The target in this talk was a bacterial type II toxin-antitoxin system mRNA interferase toxin of the RelE/StbE family.

Target sequence: MVLFLTKTFQKNFQKLPKNIQTKVENSLRKIHLNPYTGKKLLGELEGEFSFRLGKYRIIYFIYREKNIWIETVRHRKDVYKKK

Starting nanobody sequence: QVQLQESGGGLVQAGGSLRLTCALSERTSDSNALGWFRQPPGKEREFVASLIVIFGSTHYTDSVKGRFTISRDNAENTLYLQMNSLKTEDTAVYYCAASDEVFFNPGNPYDYWGQGTQVTVSS

The two are predicted to dock like this:
């Protein structure tokens, strides 16, 4: 299992407060250990997962059972707005 | 062209120090993970240290903790390995490496590799 950080995620991550950035790194370590720890999304985001971090959500998907793609980190209110 | 190039190797007495330098290309300067590996004589290549760029977090193999420091100079596009309190067991060819993936488990394969620089620690 390998973990990919998209350019979109990297850009959104850099805008987060420093204390949230630290928590995001810890969250990615949990996702790496067990990719199914996040909640499976429905509707337009079917096939994607959401990991909860306070008011934020890390959106990711699992490709070919080996690769975890970290797409973005968003405020929970924004999860369905840009797709 | 060359994606990664090591320098700074040489012969050093036990207890001494060396600083290895790895020049990054424009391509590898955008990598998510950077690392140092070494291949001791007659052994397989082994993990030494890594840096996850976006987090600034580092990881070291147990035998070098407290003695080696991985760091990066973004302005110079250069990765370093500061090696202190060198032991004869540190004798190896040292490689820098870069990956587009993030590995929280050290020792996973990297995408780009340098040619290596010899470090020899004499007693």

Every structure and every change in binding described here came from a computational model judging predicted interfaces; nothing was measured at the bench.

The first candidate carried two swaps, Ile54 to Asn and Phe103 to Trp, counting residues straight along the chain. Ile54 sat in CDR2, where it rested against the target's Gln10 and Phe13. Phe103 sat in CDR3 and covered the target's Val2. Together the swaps were predicted to be strongly damaging, so the starting design remained the parent sequence. The model could not place this candidate reliably, which leaves no new contacts to read. One likely contributor is that Asn is polar and offers Phe13 much less greasy surface than Ile did, but the two swaps were never separated.

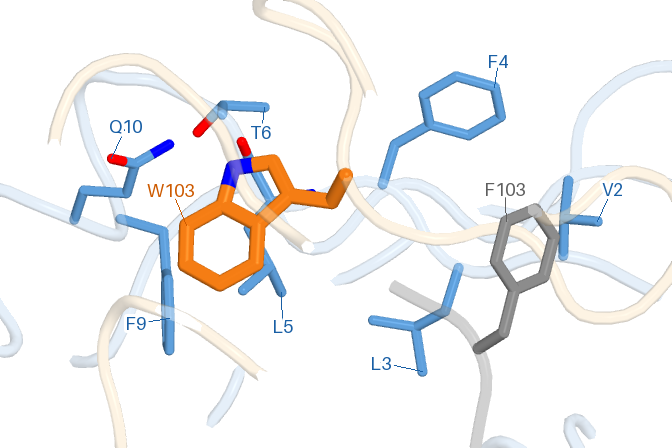
Phe103 to Trp laid onto the earlier design's pose, with the old side chain in gray, the new one in orange and the target's Val2, Leu3, Phe4 and Leu5 among the residues in blue. Throughout, dashed lines are the polar contacts of just the one model drawn; a bond that most other predictions lack is treated as absent in the text.

Next came Ile52 to Lys, Phe55 to Tyr and Glu101 to Val, again on the starting design. In CDR2, Ile52 made only marginal contact with the target's Arg29, while Phe55 was buried against the target's Phe13, Glu25 and Leu28. Glu101, in CDR3, lay along the target's Val2 and Phe4. The model predicted this combination to be strongly damaging, and the parent sequence did not change. Once more there was no dependable placement. Lys52 would bring a positive charge towards Arg29, which is also positive, and that may have hurt. The share owed to each swap is unknown.

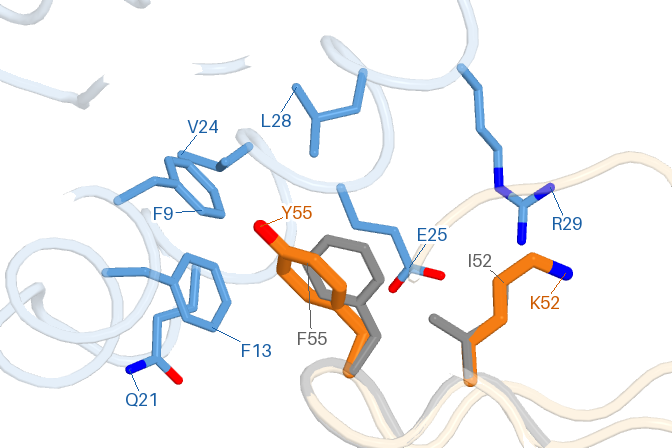
Phe55 to Tyr and Ile52 to Lys laid onto the earlier design's pose, near the target's Phe13, Glu25, Leu28 and Arg29.

The following candidate kept Phe55 to Tyr but paired it with Ser57 to Leu and Glu101 to Trp. Phe55 and Glu101 had the contacts just described. Ser57, also in CDR2, held a hydrogen bond to the target's Glu25. This trio, too, was predicted to be strongly damaging, and it was not carried forward. With no trustworthy pose, the reason has to come from chemistry alone: Leu is larger than Ser and cannot hydrogen-bond through its side chain, so the link to Glu25 was probably lost. Tyr55 and Trp101 may have mattered as well.

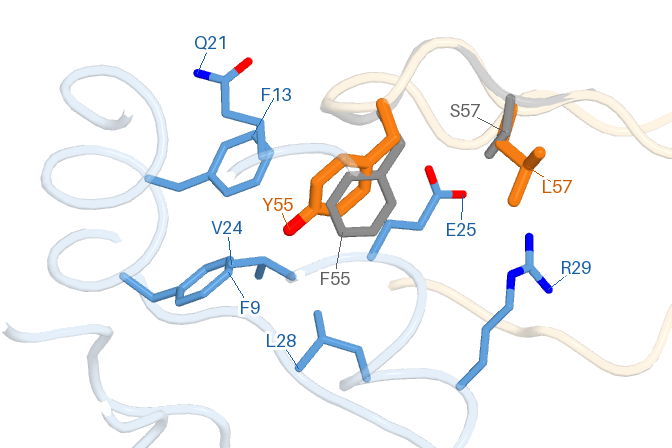
Phe55 to Tyr and Ser57 to Leu laid onto the earlier design's pose, near the target's Phe13, Glu25, Leu28 and Arg29.

Then a single swap in CDR1, Asn32 to Thr. In the parent sequence, still the starting design, Asn32 hydrogen-bonded to the target's Gln10. The change was predicted to be damaging, and Asn32 stayed. The model gave no reliable picture of how Thr32 would sit. Thr can also form hydrogen bonds, but its side chain is shorter than that of Asn, so it may not have reached Gln10 as well.

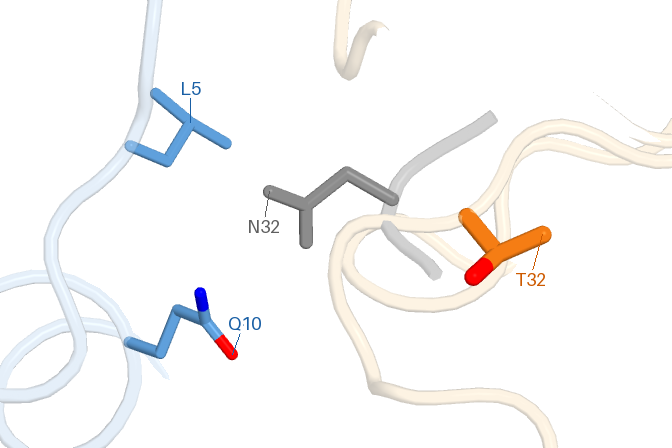
Asn32 to Thr, with the target's Leu5 and Gln10.

Asp30 to Phe and Phe55 to Glu came as a pair. Asp30, in CDR1, came only loosely near the target's Lys7, and Phe55 filled its place against Phe13, Glu25 and Leu28 of the target. Strongly damaging was the prediction here, and the parent sequence stood. No pose could be trusted. Glu55 would put a negative charge beside the target's own Glu25, a plausible source of repulsion, although the loss of Asp30 could have contributed.

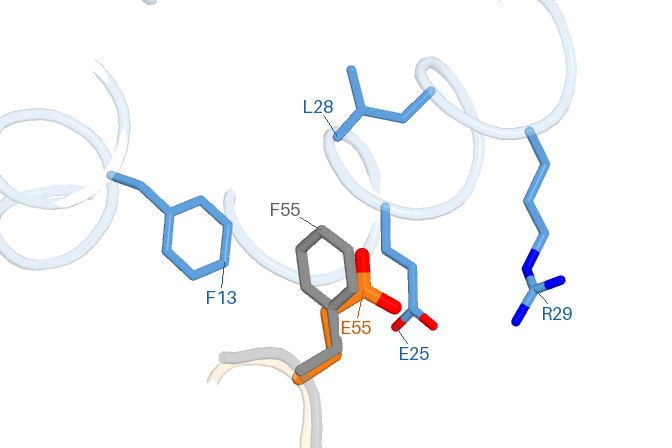
Phe55 to Glu laid onto the earlier design's pose, with the target's Phe13, Glu25, Leu28 and Arg29.

Ser57 was then changed by itself, to His. The residue being replaced was the one hydrogen-bonded to the target's Glu25. His57 was predicted to be damaging, and Ser57 was retained. The placement was again uncertain. His can hydrogen-bond too, so lost polarity is not an obvious explanation; its greater bulk is a more likely one.

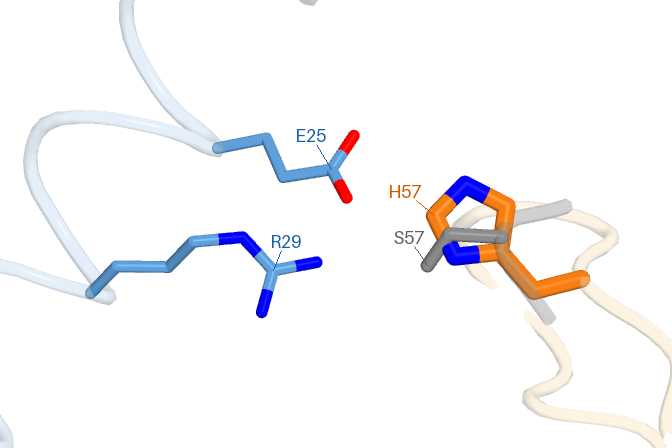
Ser57 to His, with the target's Glu25 and Arg29.

The next pair was Thr28 to Ile in CDR1 and Phe104 to Trp in CDR3. Thr28 had no lasting contact with the target. Phe104 lay across the target's Leu3, Leu28, Arg29 and His32. The model judged the pair damaging, and neither swap was kept. There was no pose firm enough to interpret. Trp is larger than Phe and may not have fitted the same space, though Ile28 came along with it and cannot be ruled out.

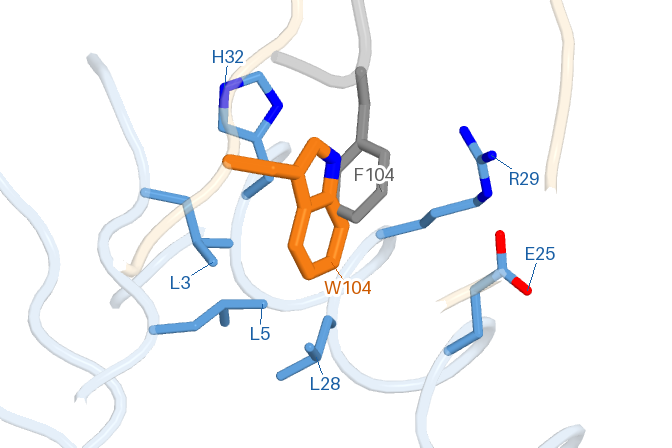
Phe104 to Trp laid onto the earlier design's pose, with the target's Leu3, Leu28, Arg29 and His32 among the residues drawn.

Ala33 to Thr followed, a lone swap in CDR1 at a residue that had no steady contact with the target. It was predicted to be advantageous, and the design with Thr33 became the parent sequence. Thr33 itself still did not contact the target. Elsewhere, Ile54 now also reached the target's Leu5, and Val102 in CDR3 settled against the target's Leu3. Any benefit therefore seems to be indirect, and the contacts do not show how it arose.

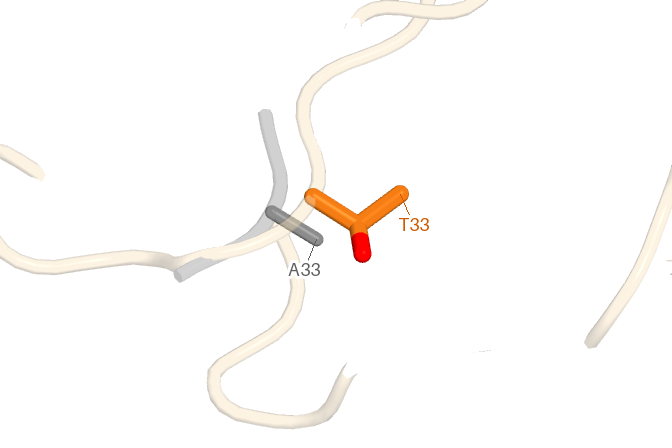
Ala33 to Thr, with no target residue close enough to be drawn.

On top of Thr33, one candidate combined Ser29 to Asp in CDR1 with Phe104 to Val in CDR3. Ser29 had no steady contact with the target, whereas Phe104 covered Leu3, Leu28, Arg29 and His32. The pair was predicted to be strongly advantageous and became the new parent sequence. The whole pose shifted. Asp29 formed a salt bridge with the target's Lys7 and a hydrogen bond to its Gln10, and Ser31 came to rest on the target's Leu5. Val104 made no steady contact, while Phe103 left Val2 and moved onto the target's Leu3 and Leu28. A backbone hydrogen bond between Val102 and Leu3 was lost. Opposite charges meeting at Lys7 are a reasonable explanation, but the pair was never split, so Asp29 cannot take sole credit.

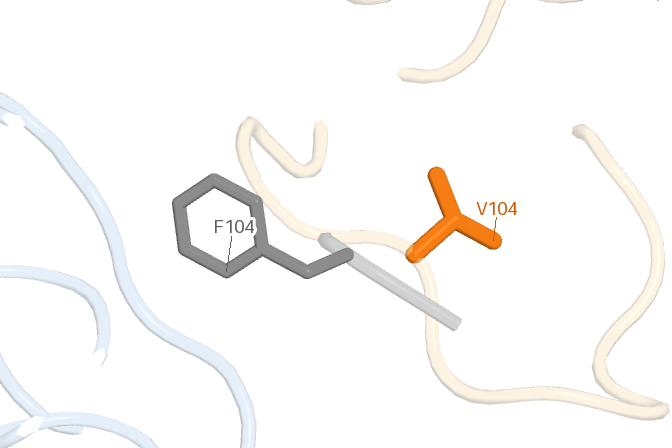
Phe104 to Val, with the old binder laid onto the new pose and no target residue close enough to be drawn.

With Asp29, Thr33 and Val104 in place, Glu101 was swapped to Gly. In this pose Glu101 rested on the target's Val2. By itself the swap was predicted to be damaging, and Glu101 stayed. Gly101 only grazed Val2, Leu3 and Phe4 of the target. Val102 regained its backbone hydrogen bond with Leu3, and the backbone of Phe103 formed one to the target's His32, yet these gains did not bring a better prediction. Gly has no side chain to cover Val2, which may be what was missed.

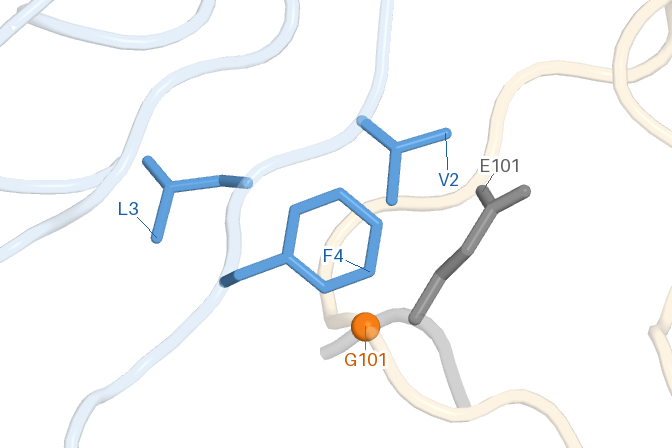
Glu101 to Gly, with the target's Val2, Leu3 and Phe4.

Asp100 to Glu and Pro109 to Glu, both in CDR3, were tried together on the same parent sequence. Asp100 lightly brushed the target's Phe4, and Pro109 had no steady contact. The two were predicted to be damaging, and the parent sequence held. Glu100 now lay against Phe4, Ile54 reached the target's Phe9, and the backbone bond between Val102 and Leu3 returned. Glu109 still touched nothing steadily. Against those gains, Asp29 lost its hydrogen bond to Gln10 and Ser31 came away from Leu5. Those losses may account for the result, but this candidate could not say which swap caused them.

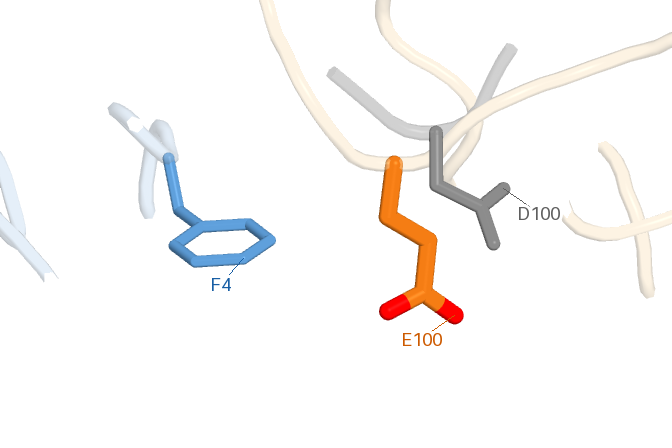
Asp100 to Glu, with the target's Phe4.

Asp100 to Glu was also made alone, replacing the same light contact with Phe4. It was predicted to be damaging, so Asp100 remained. Glu100 had no steady contact this time, and the same two CDR1 contacts vanished: Asp29 with Gln10, and Ser31 with Leu5. Charge was unchanged, so the extra length of Glu is the likelier culprit, perhaps by disturbing how the loops settled.

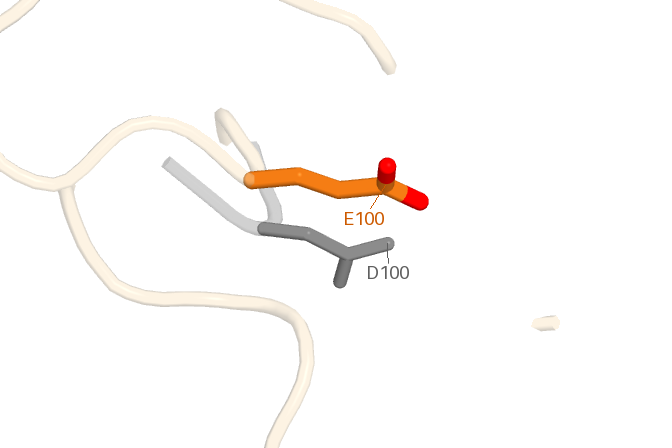
Asp100 to Glu made alone, with no target residue close enough to be drawn.

Back at Ser57, still bonded to the target's Glu25, the swap was now to Gln. This was predicted to be strongly damaging and was left behind. Gln57 made only faint contact with Glu25 and Arg29, and its neighbor Phe55 lost its hold on the target's Leu28. Gln is polar like Ser but considerably longer, so size again looks like the problem.

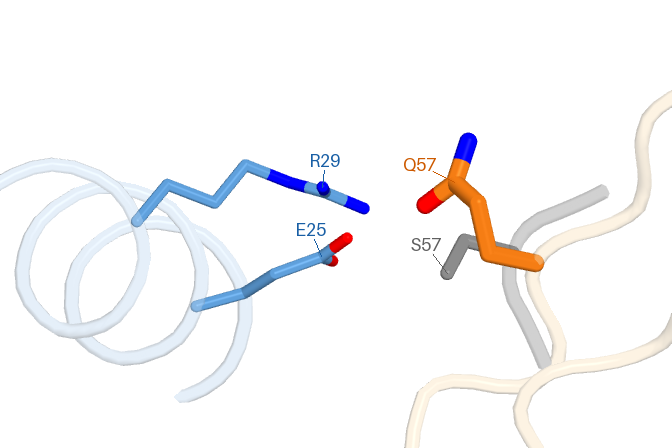
Ser57 to Gln, with the target's Glu25 and Arg29.

Val53 to Thr came next, in CDR2, at a position with no steady contact with the target. The prediction was strongly damaging, and Val53 was kept. Thr53 did not touch the target either, but Asp29 lost both its salt bridge with Lys7 and its hydrogen bond to Gln10, and Ser31 lost Leu5. Thr is close to Val in size but more polar. Why that should upset CDR1 is not something the contacts explain.

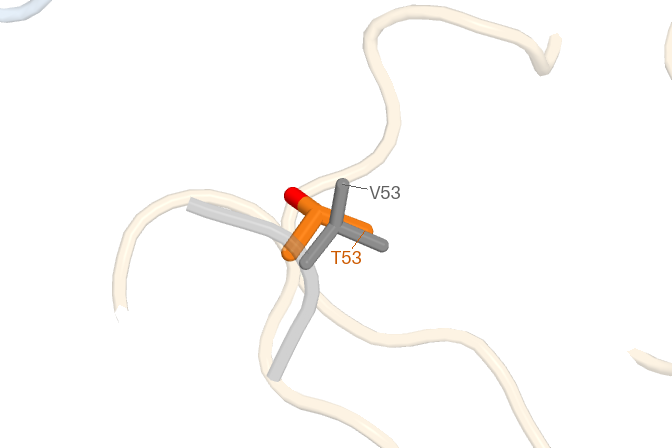
Val53 to Thr, with no target residue close enough to be drawn.

Ser57 was swapped once more, to Arg, giving up the small hydroxyl that bonded to Glu25. The model called it strongly damaging, and the parent sequence stayed put. Arg57 did form a salt bridge with Glu25, but it also brought its positive charge close to the target's Arg29. Asp29 lost Lys7 and Gln10, with Asp30 picking up the salt bridge to Lys7 instead. Ser31 lost Leu5, and Val102 regained its backbone bond with Leu3. The bulk of Arg and its repulsion from Arg29 probably outweighed the new pairing.

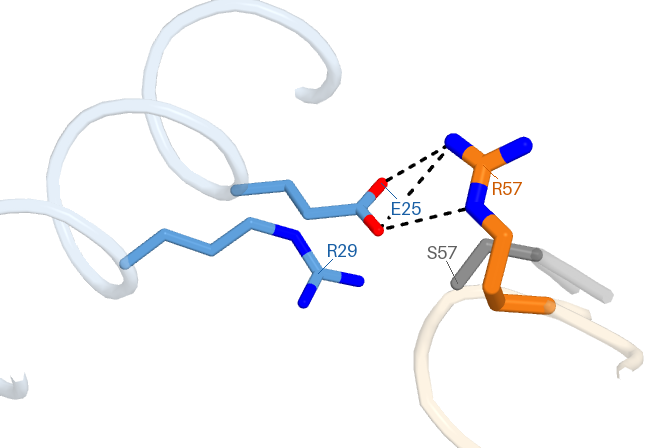
Ser57 to Arg, with the target's Glu25 and Arg29.

A triple swap in CDR3 then joined Glu101 to Gly, Pro106 to Arg and Pro109 to Glu. Glu101 was resting on the target's Val2, while neither proline had steady contact. The combination was predicted to be advantageous and became the parent sequence. Gly101 again only skimmed Val2, Leu3 and Phe4, and Arg106 touched nothing steadily. Glu109, however, now lay against Val2, and Val102 regained its backbone bond with Leu3, while Ile54 gave up Leu5. Since Gly101 alone had been predicted to be damaging, its companions seem to matter. Perhaps Glu109 took over the cover of Val2, but Arg106 was never tested apart from it.

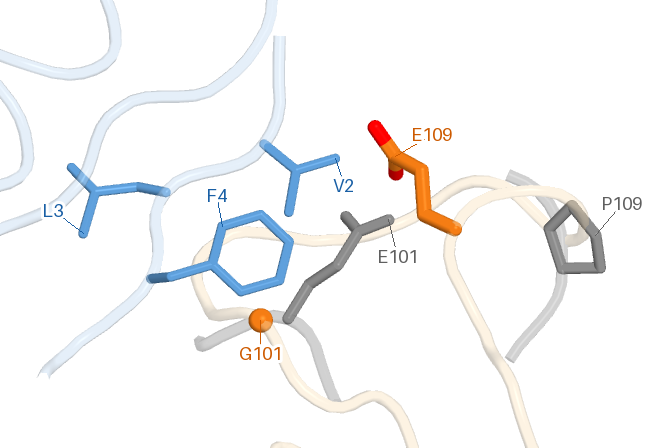
Glu101 to Gly and Pro109 to Glu, with the target's Val2, Leu3 and Phe4.

On that design, Gly101 was swapped to Ala. Gly101 had been making only slight contact with Val2, Leu3 and Phe4 of the target. Ala101 was predicted to be tolerated, with essentially no change either way, and Gly101 was kept. The added methyl group did rest on Phe4, but so small a surface may simply have been too little to shift the prediction.

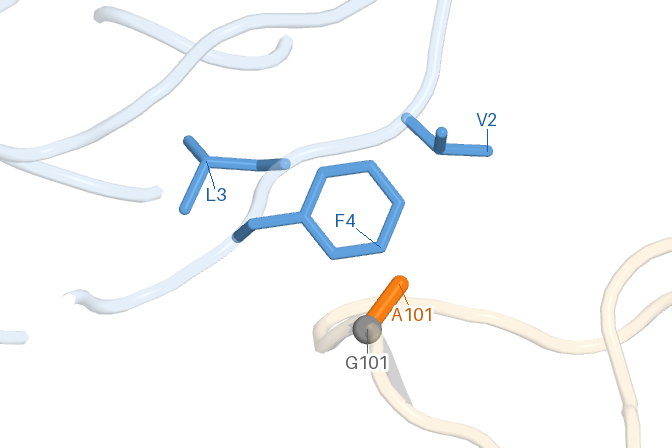
Gly101 to Ala, with the target's Val2, Leu3 and Phe4.

The overall best was therefore the triple-swap design, carrying Asp29, Thr33, Gly101, Val104, Arg106 and Glu109. Compared with the starting nanobody, it was predicted to be strongly advantageous, and the model was confident in its interface.

Final nanobody sequence: QVQLQESGGGLVQAGGSLRLTCALSERTDDSNTLGWFRQPPGKEREFVASLIVIFGSTHYTDSVKGRFTISRDNAENTLYLQMNSLKTEDTAVYYCAASDGVFVNRGNEYDYWGQGTQVTVSS

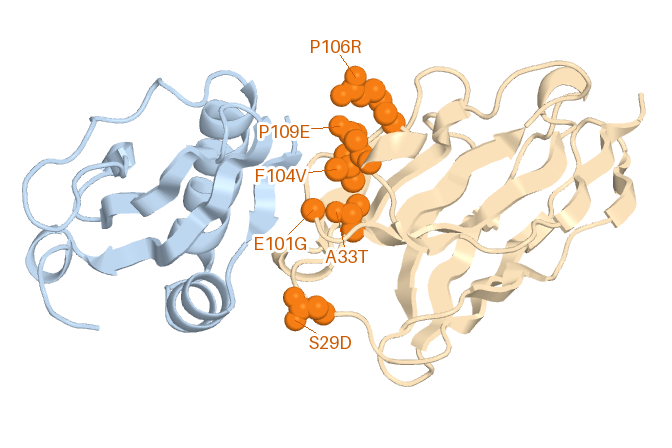
The whole final complex, with the target in pale blue, the binder in pale orange and the side chains that differ from the start as orange spheres.

So what did the predictions favor against this target? At its Lys7 and Gln10, they favored an acidic residue in CDR1. Asp29 met both, although it arrived together with Val104. Several damaging swaps elsewhere in the binder went along with losing one or both of those contacts.

Across the target's greasy surface, the predictions favored keeping hydrophobic side chains. In the final design Ile54 covered Gln10 and Phe13, Phe55 covered Leu5, Phe13 and Leu28, and Phe103 covered Leu3 and Leu28. Polar or charged replacements at 54 and 55 look unwise, though they were only ever tested alongside other swaps.

Beside the target's Glu25, the predictions favored something small that can hydrogen-bond, and Ser57 did that. His, Gln and Arg were each predicted to be damaging there on their own, so neither polarity nor a salt bridge made up for bulk.

Along the target's edge at Val2 and Leu3, Val102 contributed through its backbone as well as its side chain. Position 101 could be small once Arg106 and Glu109 were present, but Gly101 without them was predicted to be damaging. At 104, Val belonged to a favored pair and Trp to a disfavored one, so a smaller side chain is a reasonable but unproven choice.

Finally, the predictions advised care with residues that hardly touch the target. Thr33 was favored, while Thr53 and Glu100 were not, and both of those came with lost contacts in CDR1. A loop's supporting residues deserve as much thought as the ones that meet the target.